Researcher: The target is a bacterial Ig-like domain-containing protein, with this sequence: MAEILSLDINPTSGKQGDMVTAVVKATPDTKSVYGRIPEYGYMLQFRKEGDVFKLSMQIPYGAPPGVYMVSVYAVDNEGNRGEEKRFNFQVL

The starting nanobody, numbered sequentially along its chain, is: QVQLAETGGGLVQPGGARTLSCAASESVLSIDYIGWYRQAPGKPRELVAEITSRGKASYGDSLKGRFTISRDNAANTVNLQMNNLAPEDTALYYCNALIKGGIIFEPYWGQGTQVTVSS

Modeller: All structures and changes in binding here are computed, with nothing measured at the bench.

Researcher: What does K100L do in the binder's CDR3?

Modeller: Predicted binding is reduced. Lys100 hydrogen-bonds to the target's Gln45, whereas leucine has no polar tip and only grazes it. The binder's Trp109 also loses contact with the target's Tyr40. The starting design remains the incumbent.

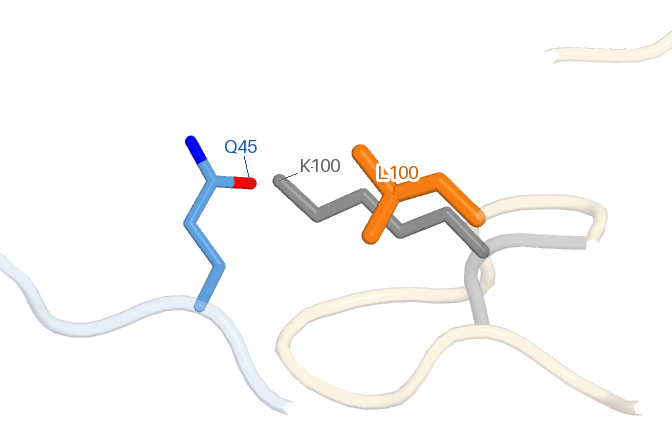
K100L beside the target's Gln45, with the old side chain in gray, the new one in orange and target residues in blue. These views use one predicted model apiece and draw its polar contacts as dashes; the text follows the consensus of the predictions, so the two can differ.

Researcher: And F105H, also in CDR3?

Modeller: It is expected to reduce affinity. Both rings rest against the target's Met43, and both versions make a backbone hydrogen bond to it. The contacts alone don't explain the loss, though smaller, more polar histidine may suit a greasy methionine less well.

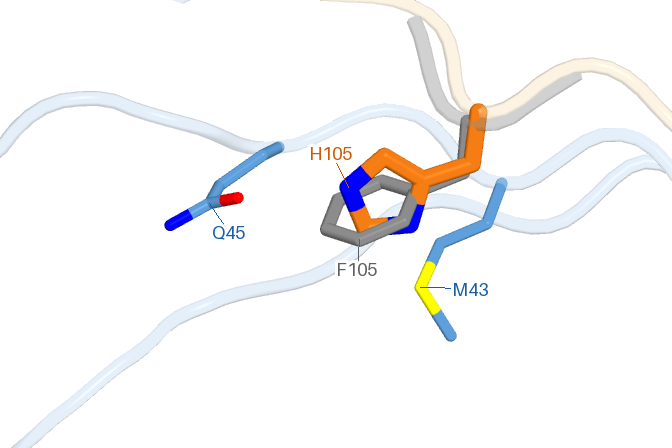
F105H with the target's Met43 and Gln45.

Researcher: What about reversing the neighbouring charge with E106K?

Modeller: Predicted binding is essentially unchanged, so the incumbent stays. Glu106 only brushes the target's Tyr42, and lysine finds no lasting partner. Charge seems to matter little at this spot.

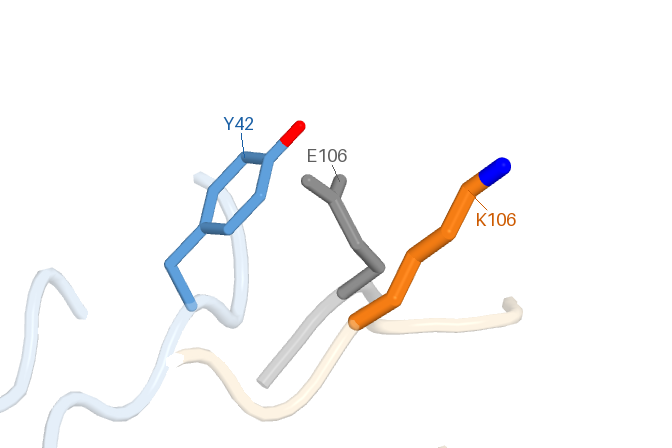
E106K near the target's Tyr42.

Researcher: How does E50S/L98Y/F105W fare?

Modeller: Predicted binding falls sharply, and the complex cannot be placed reliably. In the incumbent, Glu50 in CDR2 forms a salt bridge with the target's Arg36, while Leu98 and Phe105 in CDR3 lie against its Met43. Losing the charge or crowding the methionine could each hurt, but this candidate cannot separate them.

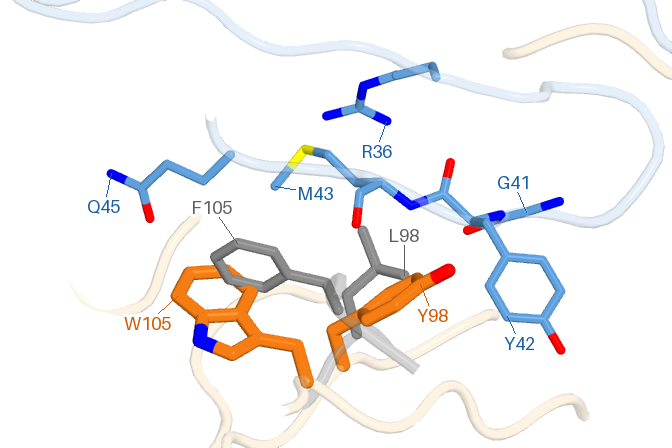
F105W and L98Y overlaid on the earlier design's pose, with the target's Arg36, Gly41, Tyr42, Met43 and Gln45.

Researcher: And F105L on its own?

Modeller: That is expected to reduce affinity greatly, leaving no dependable binding arrangement. Leucine is hydrophobic but lacks a flat ring. Since histidine costs less, I infer that the surface around the target's Met43 favors an aromatic face, with phenylalanine the better fit.

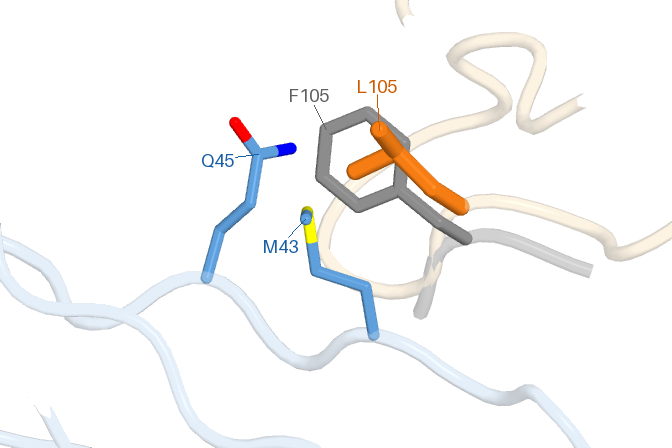
F105L with the target's Met43 and Gln45.

Researcher: What happens with S58Y in CDR2?

Modeller: Predicted binding is improved. Serine scarcely reaches the target's Arg81, but tyrosine lies against it and hydrogen-bonds to the backbone of Gly79 in the same loop. A ring with a polar tip plausibly suits both partners. The binder's Asp61 also no longer sits close to the like-charged Glu84 of the target. This candidate becomes the incumbent.

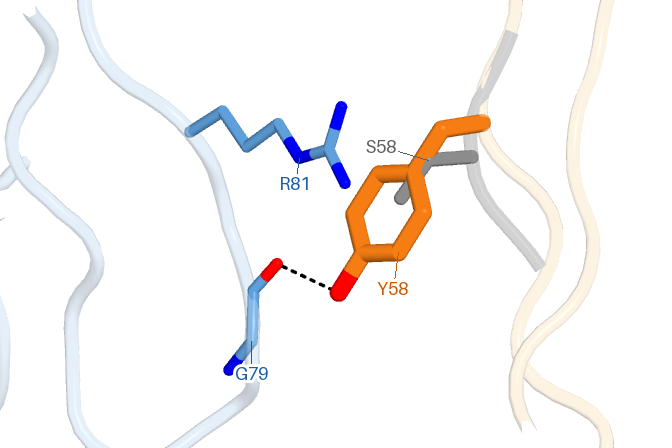
S58Y with the target's Gly79 and Arg81.

Researcher: What does L98W do in CDR3?

Modeller: It brings a large drop in predicted binding, with no trustworthy model of the complex. Leu98 nestles against the target's Met43, and the much bulkier tryptophan probably cannot fit that space.

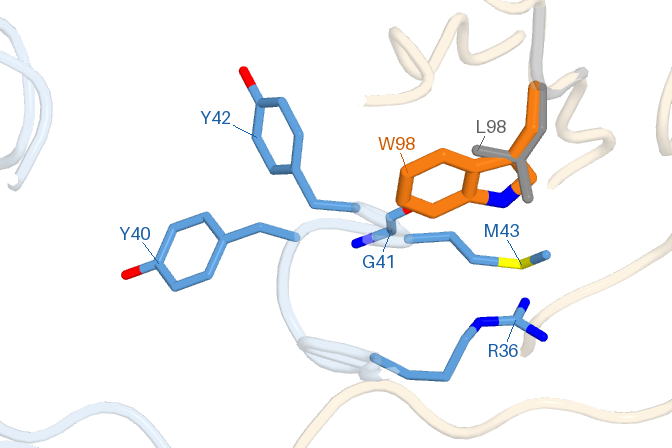
L98W superimposed on the earlier design's pose, with the target's Arg36, Tyr40, Gly41, Tyr42 and Met43.

Researcher: And K56S in CDR2?

Modeller: Affinity is expected to fall. In the incumbent, Lys56 hydrogen-bonds to the backbone of the target's Glu78 and leans on Gly79. Serine keeps no stable contact, presumably because it is too short to reach that loop.

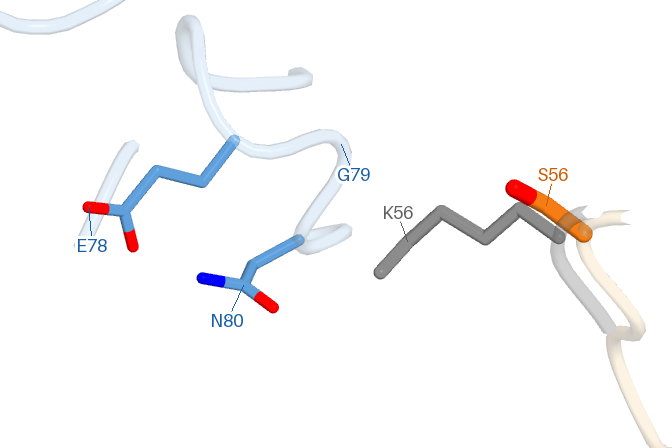
K56S facing the target's Glu78, Gly79 and Asn80.

Researcher: What comes of L98T/K100Q/F105L?

Modeller: Predicted binding is greatly reduced, and the binder's placement becomes uncertain. The substitutions alter Leu98 against the target's Met43, Lys100 at its Gln45, and Phe105, which now touches its Tyr34 as well as Met43. F105L alone is very damaging in the starting design, so this says little about the other two.

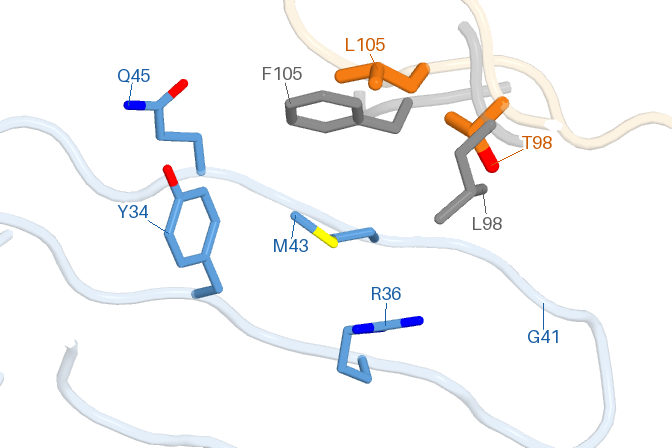
F105L and L98T overlaid on the earlier design's pose, with the target's Tyr34, Arg36, Gly41, Met43 and Gln45.

Researcher: How about L98M/E106A?

Modeller: The pair is expected to reduce affinity substantially. Met98 keeps the contact with the target's Met43 and adds Gly41, while Ala106 loses glutamate's faint touch on Tyr42. Elsewhere, the binder's Lys56 gains a hydrogen bond to the target's Asn80, but its Tyr37, Ile104 and Trp109 come away from the target's Pro38, Tyr42 and Tyr40, respectively. That suggests a looser fit, though neither substitution can be singled out.

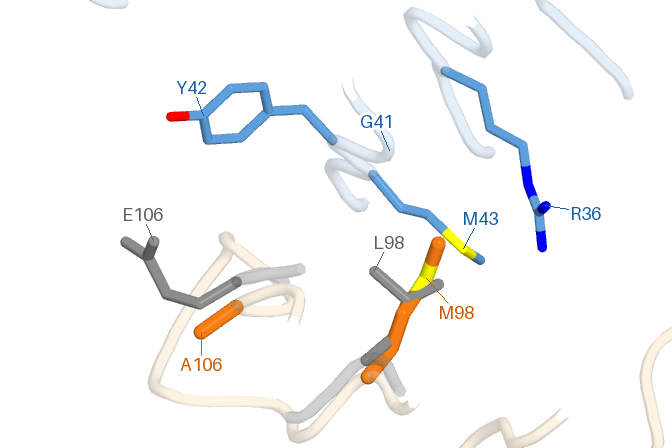
L98M and E106A with the target's Arg36, Gly41, Tyr42 and Met43.

Researcher: And Y58S/E106A?

Modeller: Predicted binding is much reduced. Ser58 still touches the target's Arg81 but lacks tyrosine's hydrogen bond to Gly79. Ala106 skims the target's Tyr42 as glutamate does, and the binder's Lys56 gains a bond to the target's Asn80. Undoing S58Y probably contributes, but alanine may share the cost.

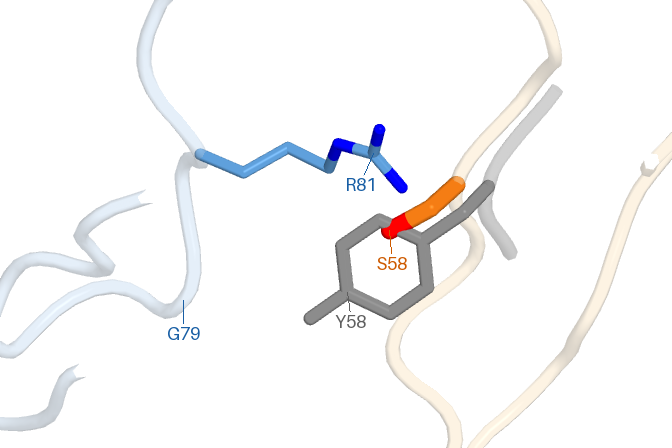
Y58S with the target's Gly79 and Arg81.

Researcher: What is the effect of Y33F/L98A/P107L?

Modeller: Expected affinity drops steeply, and no reliable complex emerges. Tyr33 in CDR1 and Leu98 both press on the target's Met43, while Pro107 in CDR3 covers its Gly41 and Tyr42. Alanine could leave a cavity and losing proline could loosen the loop, but the individual effects are unresolved.

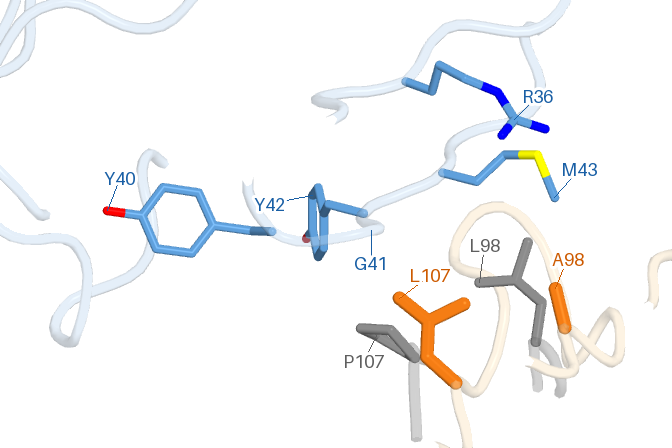
P107L and L98A with the target's Arg36, Tyr40, Gly41, Tyr42 and Met43.

Researcher: What about Y58S/I103G?

Modeller: This is expected to reduce affinity considerably. Ser58 again keeps the target's Arg81 but loses the bond to Gly79. In CDR3, Ile103 makes a backbone hydrogen bond with the target's Gln45 and rests on Leu55, whereas glycine merely grazes Leu44 and Gln45. Its flexibility may unsettle that pairing. The binder's Arg45 also loses its hydrogen bond to the backbone of the target's Glu39. Either substitution could contribute.

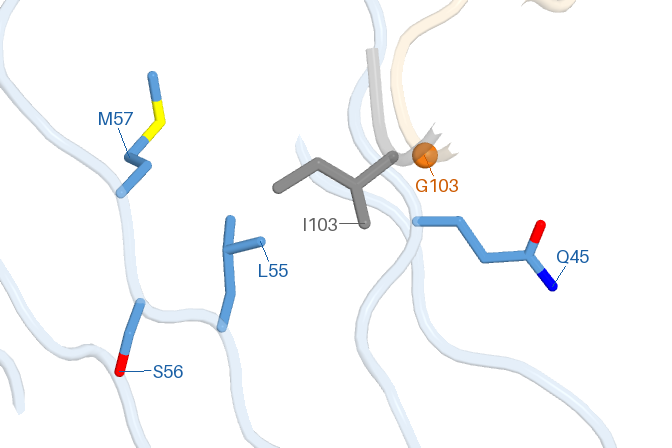
I103G with the target's Gln45, Leu55, Ser56 and Met57.

Researcher: And K100R?

Modeller: Predicted binding stays about level, so lysine is retained. Arginine hydrogen-bonds to the target's Gln45 just as lysine does. Taken with the leucine result, this suggests the position wants a long hydrogen-bond donor.

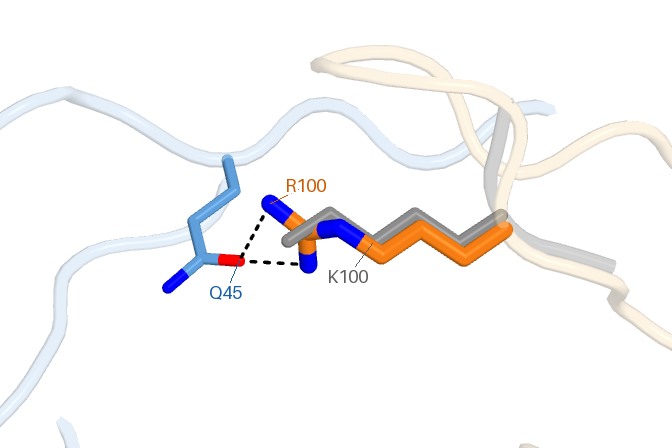
K100R beside the target's Gln45.

Researcher: How does Y58D/F105E do?

Modeller: Predicted binding is severely reduced, with no convincing placement of the binder. Acids replace the ring against the target's Arg81 and the ring against its Tyr34 and Met43. Burying a charge beside methionine is likely costly, although both losses come together here.

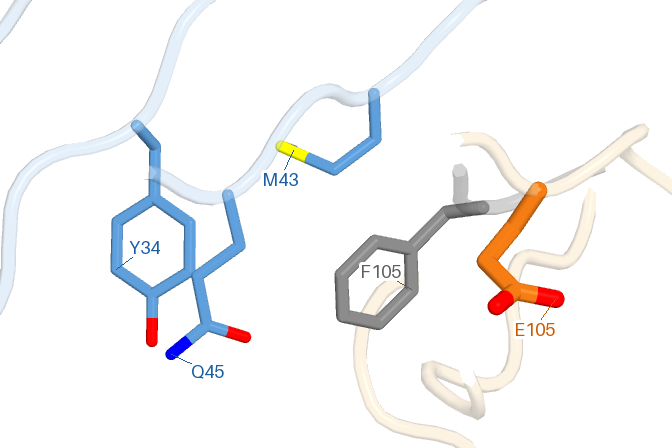
F105E with the target's Tyr34, Met43 and Gln45.

Researcher: And E50G/Y58R/L98R?

Modeller: A large loss of affinity is expected, and the binding geometry is unresolved. In the incumbent, Glu50 forms salt bridges with the target's Arg36 and Arg81. This candidate removes that acid, swaps the tyrosine on Arg81 for a positive charge, and puts another where Leu98 meets the target's Met43. Repulsion and poor packing are both plausible.

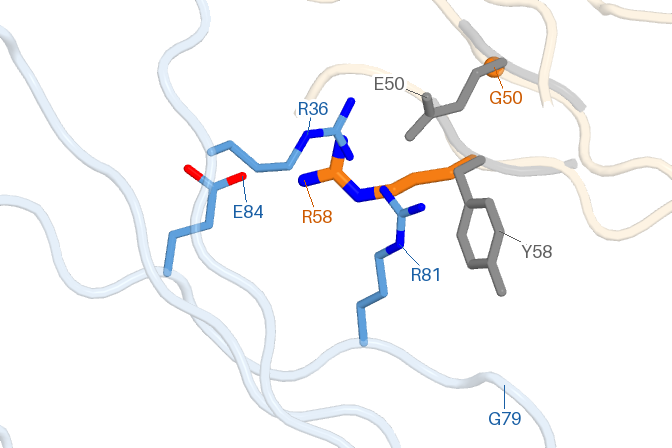
Y58R and E50G overlaid on the earlier design's pose, with the target's Arg36, Gly79, Arg81 and Glu84.

Researcher: What does L29S/I103E give?

Modeller: There is no appreciable change in predicted binding, and the incumbent stands. Position 29 in CDR1 has no lasting target contact with either residue. Glu103 keeps the backbone bond to the target's Gln45 and trades contact with Leu55 for a salt bridge to Arg47. The position seems to tolerate different chemistry while that backbone pairing holds.

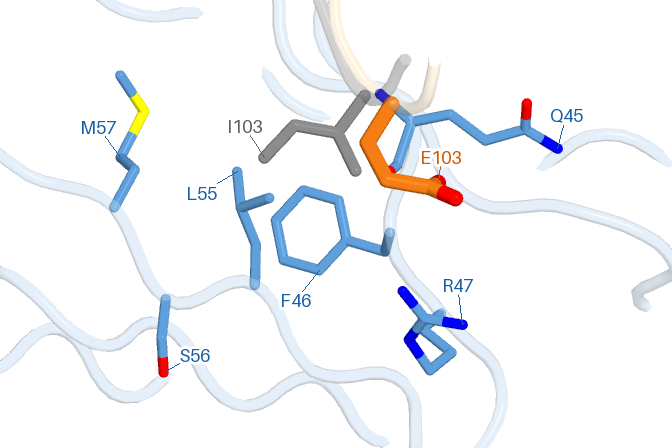
I103E with the target's Gln45, Phe46, Arg47, Leu55, Ser56 and Met57.

Researcher: How about Y33L/I103L/I104F?

Modeller: Together they are expected to enhance affinity, and all are carried forward. Leu33 takes over tyrosine's contact with the target's Met43. Leu103 keeps the backbone bond to the target's Gln45, with its side chain against Gln45 and Arg47 instead of Leu55. Phe104 rests on the target's Leu44, where isoleucine also touches Tyr42.

Elsewhere, the binder's Lys56 gains a hydrogen bond to the target's Asn80 and its Asp61 a salt bridge to the target's Arg86, while its Pro107 leaves the target's Gly41. A better hydrophobic fit along the strand is plausible, but no single substitution earns the credit.

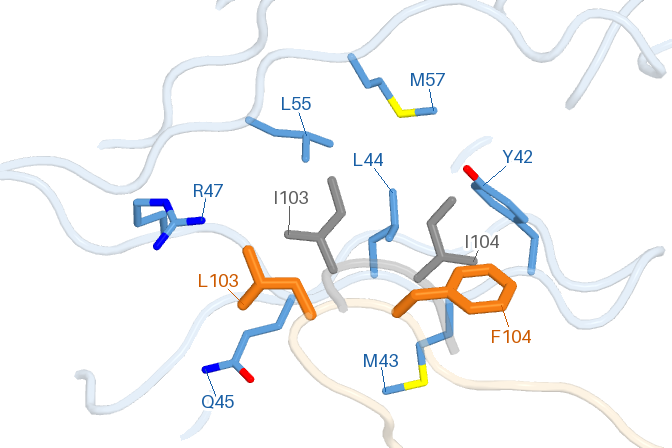
I103L and I104F with the target's Tyr42, Met43, Leu44, Gln45, Arg47, Leu55 and Met57.

Researcher: And T52D/K100R?

Modeller: Predicted binding is improved, making this the incumbent. Neither threonine nor aspartate at CDR2 position 52 holds a target contact. Arg100 keeps the hydrogen bond to the target's Gln45 but loses lysine's packing against it, so the contacts don't explain the gain. K100R alone is neutral on an earlier incumbent, which hints at a role for Asp52 without isolating it.

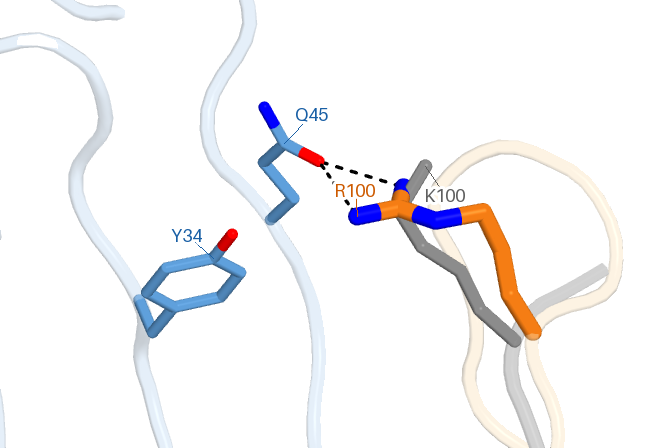
K100R with the target's Tyr34 and Gln45.

Researcher: Which design comes out best overall?

Modeller: The one carrying Y33L/T52D/S58Y/K100R/I103L/I104F. Its predicted binding is far better than that of the starting design, and its interface is modelled with confidence.

Its sequence is: QVQLAETGGGLVQPGGARTLSCAASESVLSIDLIGWYRQAPGKPRELVAEIDSRGKAYYGDSLKGRFTISRDNAANTVNLQMNNLAPEDTALYYCNALIRGGLFFEPYWGQGTQVTVSS

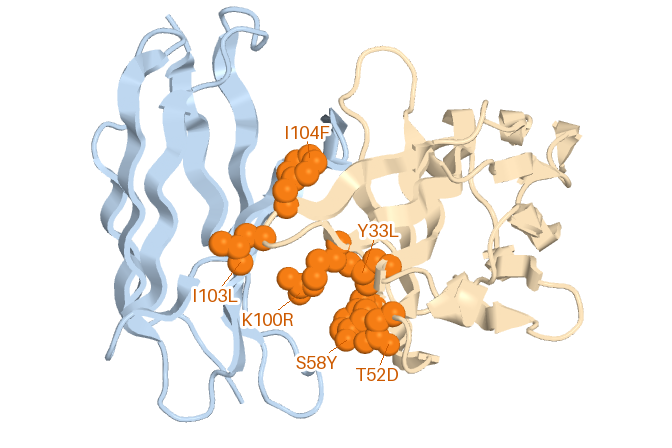
The whole final complex, with the target in pale blue, the binder in pale orange and side chains that differ from the start as orange spheres.

Researcher: What does this target want from a binder?

Modeller: The predictions favor a CDR3 that pairs with the target's strand, through backbone bonds from binder positions 103 and 105 to the target's Gln45 and Met43. Around that methionine they favor a hydrophobic cluster of Leu33, Leu98 and especially Phe105. The binder's Phe104 covers the target's Tyr42 and Leu44, and lysine or arginine at 100 supplies a hydrogen bond to its Gln45.

In CDR2, the favored pattern is an acid at 50 facing the target's Arg36 and Arg81, tyrosine at 58 against its Gly79 and Arg81, and a long lysine at 56 reaching the same loop. The framework adds support, with Tyr37, Pro44, Arg45 and Trp109 along the target's stretch from Arg36 to Gly41, and Asp61 paired with its Arg86.

The predictions argue against losing the phenyl ring at 105, putting great bulk at 98, shortening 56 or 58 to serine, or making 100 nonpolar. Removing the acid at 50, placing charges beside the target's Met43 and using glycine at 103 also look unfavorable, though that evidence comes only from combined substitutions.